# Mutating a nanobody against a Thermoprotei 4Fe-4S domain-containing protein

The site on this 4Fe-4S domain-containing protein from Thermoprotei posed a mixed chemical problem. Its strands placed charged side chains beside leucine and tyrosine, so a binder had to cover hydrophobic surface without leaving polar groups unpaired. All structures and binding outcomes here were computed, not measured.

Target sequence: MKAGIVNDFKIRVTSSKCPLPRFSITIEALSPEPLGDAVKILAFKFPPSKAIYSQEQRAVTLRIFDRMIGIYENGLITFCAENLEEAKNLLKKIVKIIREAQKEAIVKGVPDIRELEKWSKLNPLELYNYLPKANCGKCGEKTCIAFAAKVLSGEKKLEDCNLLRENKYSNLVKKMIEKYGNRIVEALGWKKITY

Starting nanobody: QVQLVESGGGLVQAGGSLRLACIASGRTSSLRAMAWFRQAPGKEREFVAAISLSFDLTYYGESVKGRFTISRDNAKNTVYLQMNRLKPEDTAVYFCAAVDKYGTNLRTESFYSFWGQGTQVTVSS

Folding the sequences together gives this model.
């Protein structure tokens, strides 16, 4: 059983097999302190298709770095890796993401279960209701429904729609914020405008 | 497919000590946590102690904190419950439980998938 420490997180290799052949080892890591409710913030730092929070497990599952990464409120982190060197490097990146979420929790508070549910259920058709539907192509997508799909996959930001930034369409964003709140609309890639 | 067999139960005087063992067999490499629960006659099954196998994190029921210690022997797929300063109220059938999934609800009976037959512990006054 191989062990180590990365950024104060304990890391070890387990005997469990990974489902993908290129990943030869399963990694368990442990934070020195429980991570708590800050884990919920991780669900909003990635597209809804790539981050799922489970209230039952009190954990988020991230589909990043070509694998599934489990991050638990008690401080446990699980993922597959090719070898221990890659695992340590990957864990450094994961710890940085966790630290950013912990800072956000202090500044903005933690999301509640209703915000998590709205985020997880958001689909392209729901988002499309708040787009101009002009199909102008200026964002690089042929249709606004295709743009909505790309925003939810993380390939586009909501602000990439030039029409949404115009006064004619300002009510659409206002209604989106009324429905989903600032956290979700910002997670979709909308920036705040000064003035 | 995991089988759990408890041993070490018996009769002991109040104030005494007893050590229970739970031996796991079958597909034990997939196990993530093991626990002890107990059931006294006419009562619901009660959480006693658990150990997360990832980093040997331990959890205790309030009535046994400071008196009971859960531990494991990695080489033997065995989890122990050392019970010290036993009281008549500790009289129960003690069950070993195990689970092959990650989670934080280690105190919850429904979290565990595999159960032993139980071993009787009787504490005389």
């Amino acid at each position: 059983m191989k062990a180590g420490i990365v950024n104060d997180f304990k890391i070890r290799v387990t005997s469990s097999k990974c489902p993908l052949p290129r990943f030869s080892i399963t990694i368990e890591a442990l934070s020195p302190e429980p991570l708590g409710d800050a884990v919920k913030i991780l669900a909003f730092k990635f597209p809804p298709s790539k981050a799922i929070y489970s209230q039952e497990q009190r954990a988020v599952t991230l589909r990043i770095f070509d694998r599934m990464i489990g991050i638990y409120e008690n401080g446990l982190i699980t993922f597959c890796a090719e070898n221990l060197e890659e695992a340590k490097n990957l864990l450094k990146k994961i710890v940085k993401i966790i630290r950013e979420a912990q800072k956000e929790a202090i500044v903005k508070g933690v999301p509640d279960i209703r915000e998590l549910e709205k985020w997880s259920k958001l689909n392209p058709l729901e988002l499309y209701n708040y787009l101009p539907k002009a199909n102008c192509g200026k964002c690089g997508e042929k249709t606004c429904i295709a743009f909505a799909a790309k925003v939810l996959s993380g390939e586009k930001k909501l602000e990439d729609c030039n029409l949404l930034r115009e006064n004619k369409y300002s009510n659409l964003v206002k209604k989106m914020i009324e429905k989903y709140g600032n956290r979700i609309v910002e997670a979709l890639g909308w920036k705040k405008i000064t003035y | 497919q995991v089988q759990l067999v408890e041993s070490g139960g018996g009769l002991v005087q109040a104030g005494g000590s007893l050590r229970l063992a739970c031996i796991a067999s079958g597909r034990t490499s997939s196990l993530r946590a093991m626990a002890w629960f107990r059931q006294a006659p006419g009562k619901e099954r009660e959480f006693v102690a658990a150990i997360s196998l990832s980093f040997d994190l331990t959890y205790y029921g309030e009535s046994v904190k400071g008196r009971f210690t859960i531990s494991r022997d990695n080489a033997k797929n065995t989890v122990y419950l050392q019970m010290n300063r036993l009281k008549p109220e500790d009289t129960a059938v003690y069950f070993c439980a195990a689970v092959d999934k990650y989670g934080t609800n280690l105190r919850t009976e429904s979290f565990y998938s595999f159960w032993g037959q139980g071993t009787q512990v009787t504490v005389s006054s």

Numbering is sequential along each chain rather than by an antibody scheme. All mutations were in the nanobody's binding loops (CDRs), and each variant was made from, and compared with, the best design so far.

## 1. L57->M and Y102->E

L57 (CDR2) touched target L30, while Y102 (CDR3) hydrogen-bonded to target E28 and lay against Y72, L76 and T78. The variant was predicted to bind less strongly and was dropped. It yielded no reliable bound structure. A glutamate near target E28 may have been repelled, although the methionine could also have contributed.

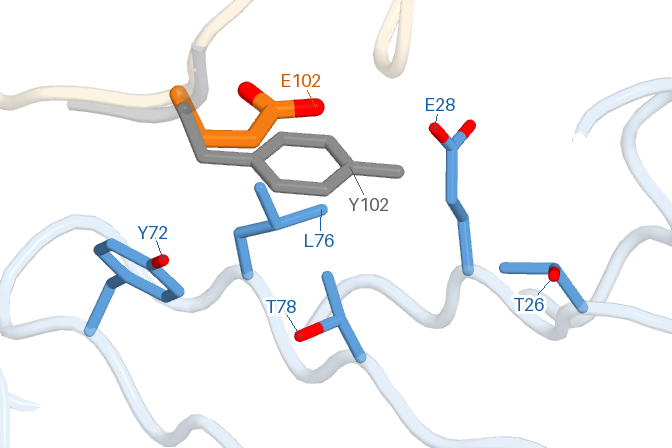
Y102->E laid onto the earlier pose near target E28, Y72 and L76, with the old side chain gray, the new one orange and target residues blue. Only one of the repeated predictions is pictured each time, with dashes for its possible hydrogen bonds; only those that persist from model to model count as bonds in the text.

## 2. Y102->A and N105->K

Y102 lay on the target's strands, and N105, also in CDR3, hydrogen-bonded to the backbone of target E56. Introducing both mutations gave much tighter predicted binding, and this became the best design so far.

The nanobody shifted position. A102 rested on target T78, K105 only grazed Q57 and Y72, and nanobody R32 exchanged its hydrogen bond to target S16 for one to T14. Removing the bulky ring may have let CDR3 settle against the strands, but neither mutation was tested alone.

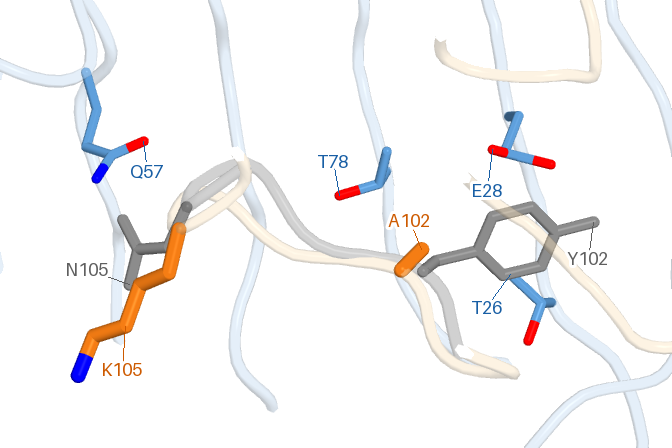
Y102->A and N105->K near target E28, Q57 and T78, with the old binder laid onto the new pose.

## 3. K101->Q and T104->P

In CDR3, K101 brushed target S16 and K17, while T104 covered A59, G70 and Y72 and hydrogen-bonded to T61. The pair was predicted to harm binding and was discarded. Q101 still grazed target K17. P104 kept similar packing but lost the bond to T61, a plausible cost of removing the hydroxyl.

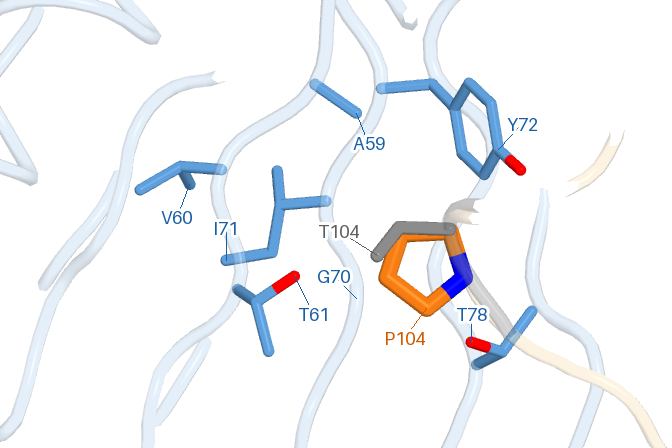
T104->P near target T61, G70 and Y72.

## 4. R32->W and S54->T

R32 (CDR1) contacted target T14 and S16 and formed a salt bridge with E28. S54 (CDR2) hydrogen-bonded to target E28 and, through its backbone, to R12. The sequence containing both mutations was predicted to bind far more loosely and was rejected. With no dependable structure, crowding by the indole or the added methyl remained a guess.

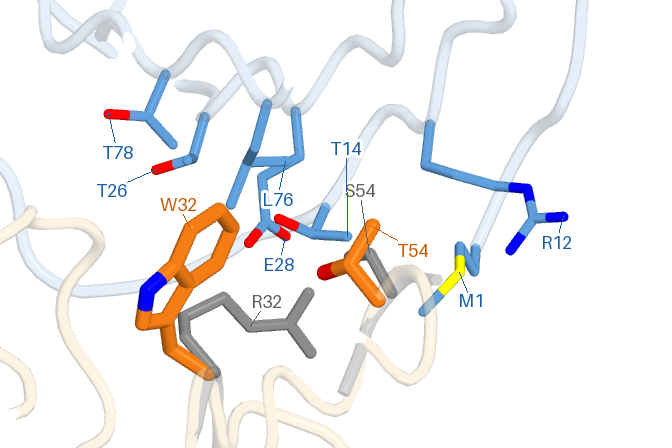
R32->W and S54->T laid onto the earlier pose near target R12, T14 and E28.

## 5. F55->Y and D100->I

F55 (CDR2) lay across target K10, R12, E28, A29, L30 and L76. D100 (CDR3) leaned on target K17, with a hydrogen bond between their backbones. The variant was expected to bind much less strongly and was dropped. No credible complex emerged. Burying a tyrosine hydroxyl or losing an acid beside target K17 could each have been costly.

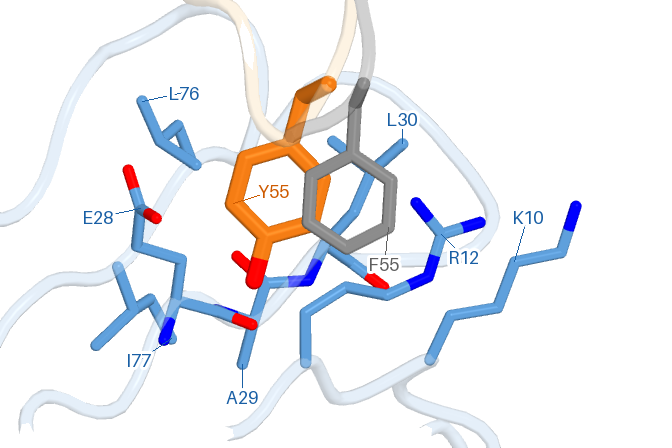
F55->Y laid onto the earlier pose near target K10, R12 and L30.

## 6. F55->L and T104->Y

F55 covered the patch around target L30, and T104 bonded to target T61. Introducing these mutations gave far looser predicted binding and no trustworthy structure, so neither was kept. Leucine may have underfilled the first site, or tyrosine overfilled the second.

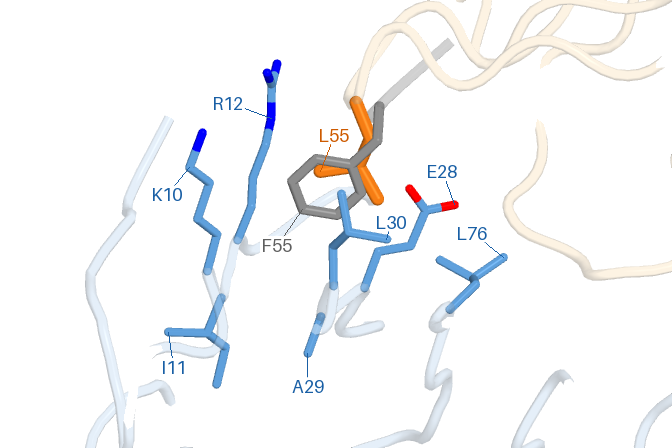
F55->L near target R12, L30 and L76.

## 7. Y59->L and G103->F

Y59 (CDR2) rested on target Y72 and hydrogen-bonded to N74, while the backbone of G103 (CDR3) bonded to target Y72. The pair was predicted to be very harmful and was discarded. The complex could not be modelled reliably. Leucine lacked the hydroxyl for N74, and phenylalanine may have obstructed a close backbone approach.

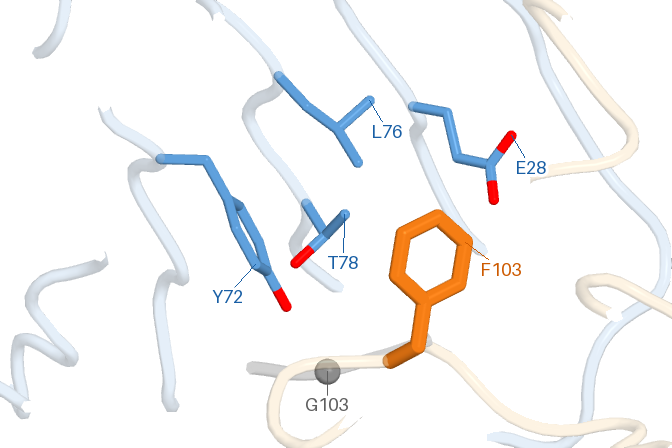
G103->F near target Y72, L76 and T78.

## 8. S52->R and T104->W

S52 (CDR2) made only marginal contact with target L76, whereas T104 sat against target A59, T61, G70 and Y72. This sequence was predicted to bind much more loosely and was rejected. No convincing structure resulted, perhaps because large side chains had replaced small ones near the strands.

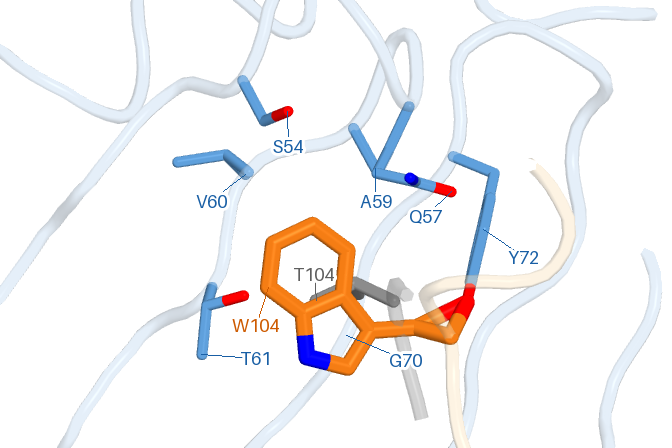
T104->W near target A59, T61 and Y72.

## 9. S52->R and R107->W

S52 skimmed target L76. R107 (CDR3) packed against and hydrogen-bonded to target E56 and Q57, though it lay near the like charge of R58. The variant was predicted to bind far less strongly and was dropped, again without a reliable structure. The recurrence cast suspicion on R52, but each variant carrying it also introduced a tryptophan.

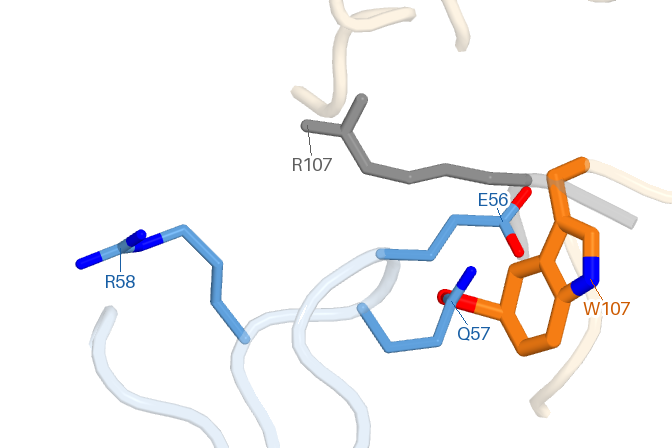
R107->W near target E56, Q57 and R58.

## 10. S52->N and K101->Q

Both original residues were loosely engaged, S52 with target L76 and K101 with target S16 and K17. Introducing the pair gave tighter predicted binding, and it became the best design so far.

N52 hydrogen-bonded to target E28, while Q101 remained peripheral. Nanobody A102 gained contact with E28, although hydrogen bonds from nanobody R32 to target T14 and from nanobody S54 to target R12 disappeared. The amide plausibly supplied a donor of suitable length for the carboxylate, but its effect was not isolated.

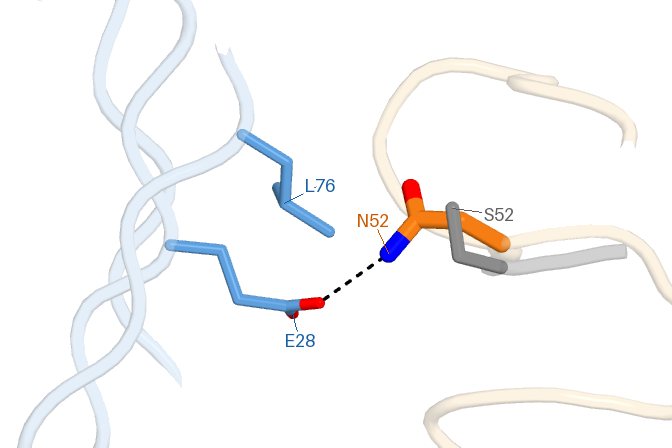
S52->N near target E28 and L76.

## 11. F55->Y and D100->S

F55 still spanned the patch around target L30, and D100 still met target K17. These mutations were predicted to be very harmful, gave no dependable complex and were discarded. As in variant 5, the added hydroxyl and the lost aspartate could not be separated.

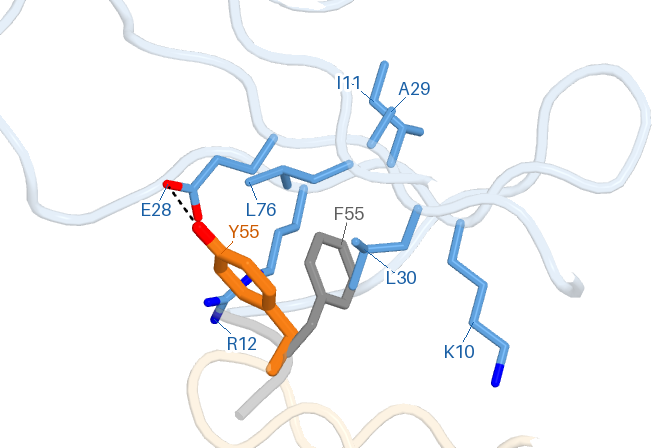
F55->Y near target K10, E28 and L30.

## 12. R32->T and L106->T

R32 touched target T14 and S16 and paired with E28. L106 (CDR3) lay on target Y72 and bonded through its backbone to Q57. The sequence was predicted to bind about as tightly and was not adopted.

T32 touched target E28, while T106 kept the backbone bond and added a hydrogen bond to Y72. Nanobody L57 also reached target N74. The salt bridge was apparently dispensable, or these gains offset its loss.

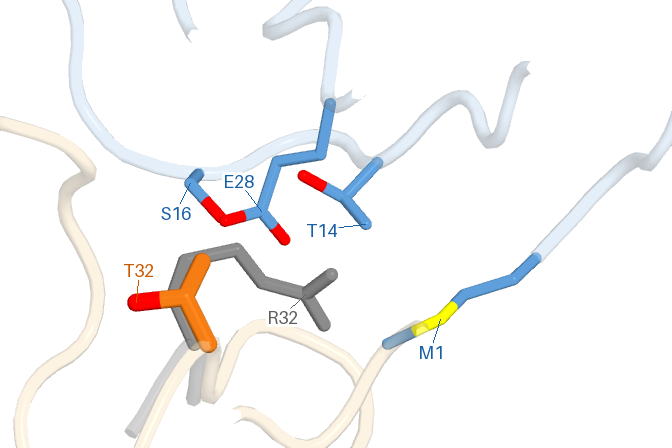
R32->T near target T14, S16 and E28.

## 13. S30->Y and R32->K

In CDR1, S30 grazed target S16, and R32 paired with target E28. The variant was computed to bind much less strongly and was dropped. Y30 scarcely reached target S15, K32 bonded to T14 instead of pairing with E28, and nanobody D100 stopped packing on target K17. Since variant 12 had tolerated losing the salt bridge, these contacts did not fully explain the decline.

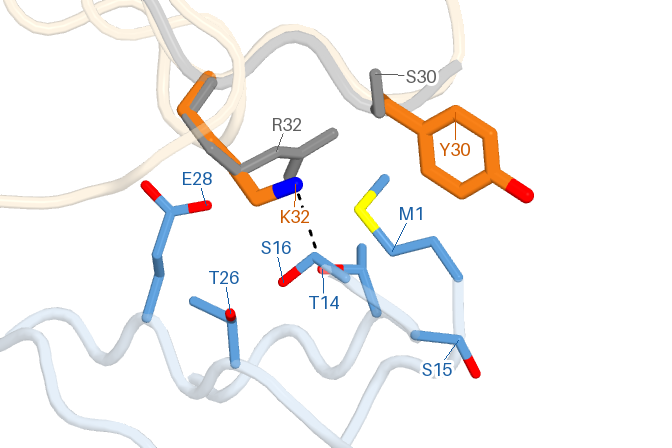
R32->K and S30->Y near target T14, S15, S16 and E28.

## 14. S54->A and R107->N

S54 hydrogen-bonded to target E28, and R107 held target E56 and Q57. Introducing both mutations gave far looser predicted binding, so neither was kept.

A54 touched E28 but could not bond to it through its side chain. N107 still bonded to E56 and Q57, yet nanobody L106 and T108 lost their hydrogen bonds to Q57. Weakened polar pairing at either site could have been responsible.

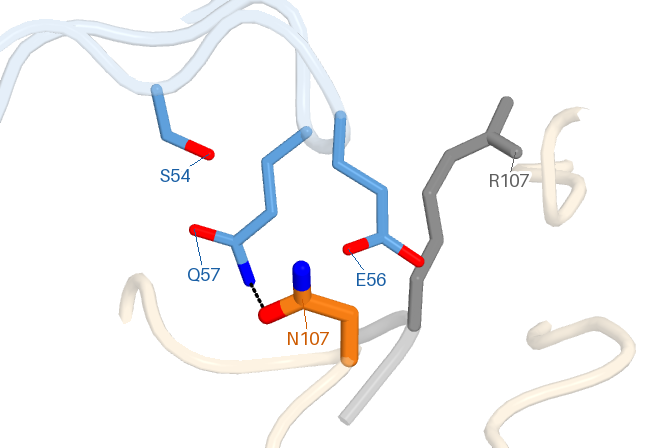
R107->N near target E56 and Q57.

## 15. F55->W and L106->K

F55 reached from target K10 to L76, and L106 rested on target Y72. The pair was predicted to be very harmful and was discarded.

K106 retained leucine's contacts. W55 bonded to the backbone of target E28 but left A29 and L76, and nanobody R32 lost its salt bridge. The larger ring may have fitted poorly, or lysine may have been unwelcome beside Y72.

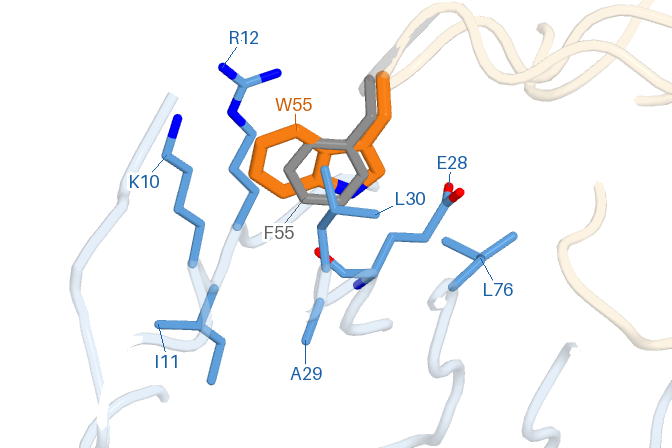
F55->W near target E28, L30 and L76.

## What the predictions favor

Variant 10 was best overall, carrying S52->N, K101->Q, Y102->A and N105->K. It had a confidently modelled interface and far stronger predicted binding than the starting nanobody.

Final nanobody: QVQLVESGGGLVQAGGSLRLACIASGRTSSLRAMAWFRQAPGKEREFVAAINLSFDLTYYGESVKGRFTISRDNAKNTVYLQMNRLKPEDTAVYFCAAVDQAGTKLRTESFYSFWGQGTQVTVSS

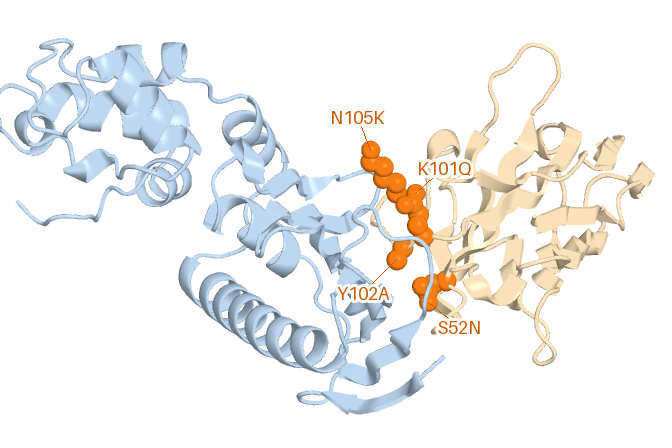
The final complex, with the target pale blue, the nanobody pale orange and side chains differing from the start as orange spheres.

Because mutations came in pairs, preferences at single positions remain inferences. In CDR2, the predictions favor compact hydrogen-bond donors at 52 and 54 for target E28, phenylalanine at 55 over the patch around target L30 and L76, and tyrosine at 59 for target Y72 and N74.

In CDR3, they favor small residues against the strands: alanine at 102, glycine at 103 and threonine at 104, whose hydroxyl meets target T61. On either side, they favor keeping D100 against target K17, and R107 and T108 at the target's E56–Q57 loop. Positions 32 and 106 tolerated threonines together.

The changes to avoid are those that accompanied weaker predicted binding: arginine at 52, acid at 102, large rings at 103 or 104, proline at 104, and replacement of S54, F55, D100 or R107.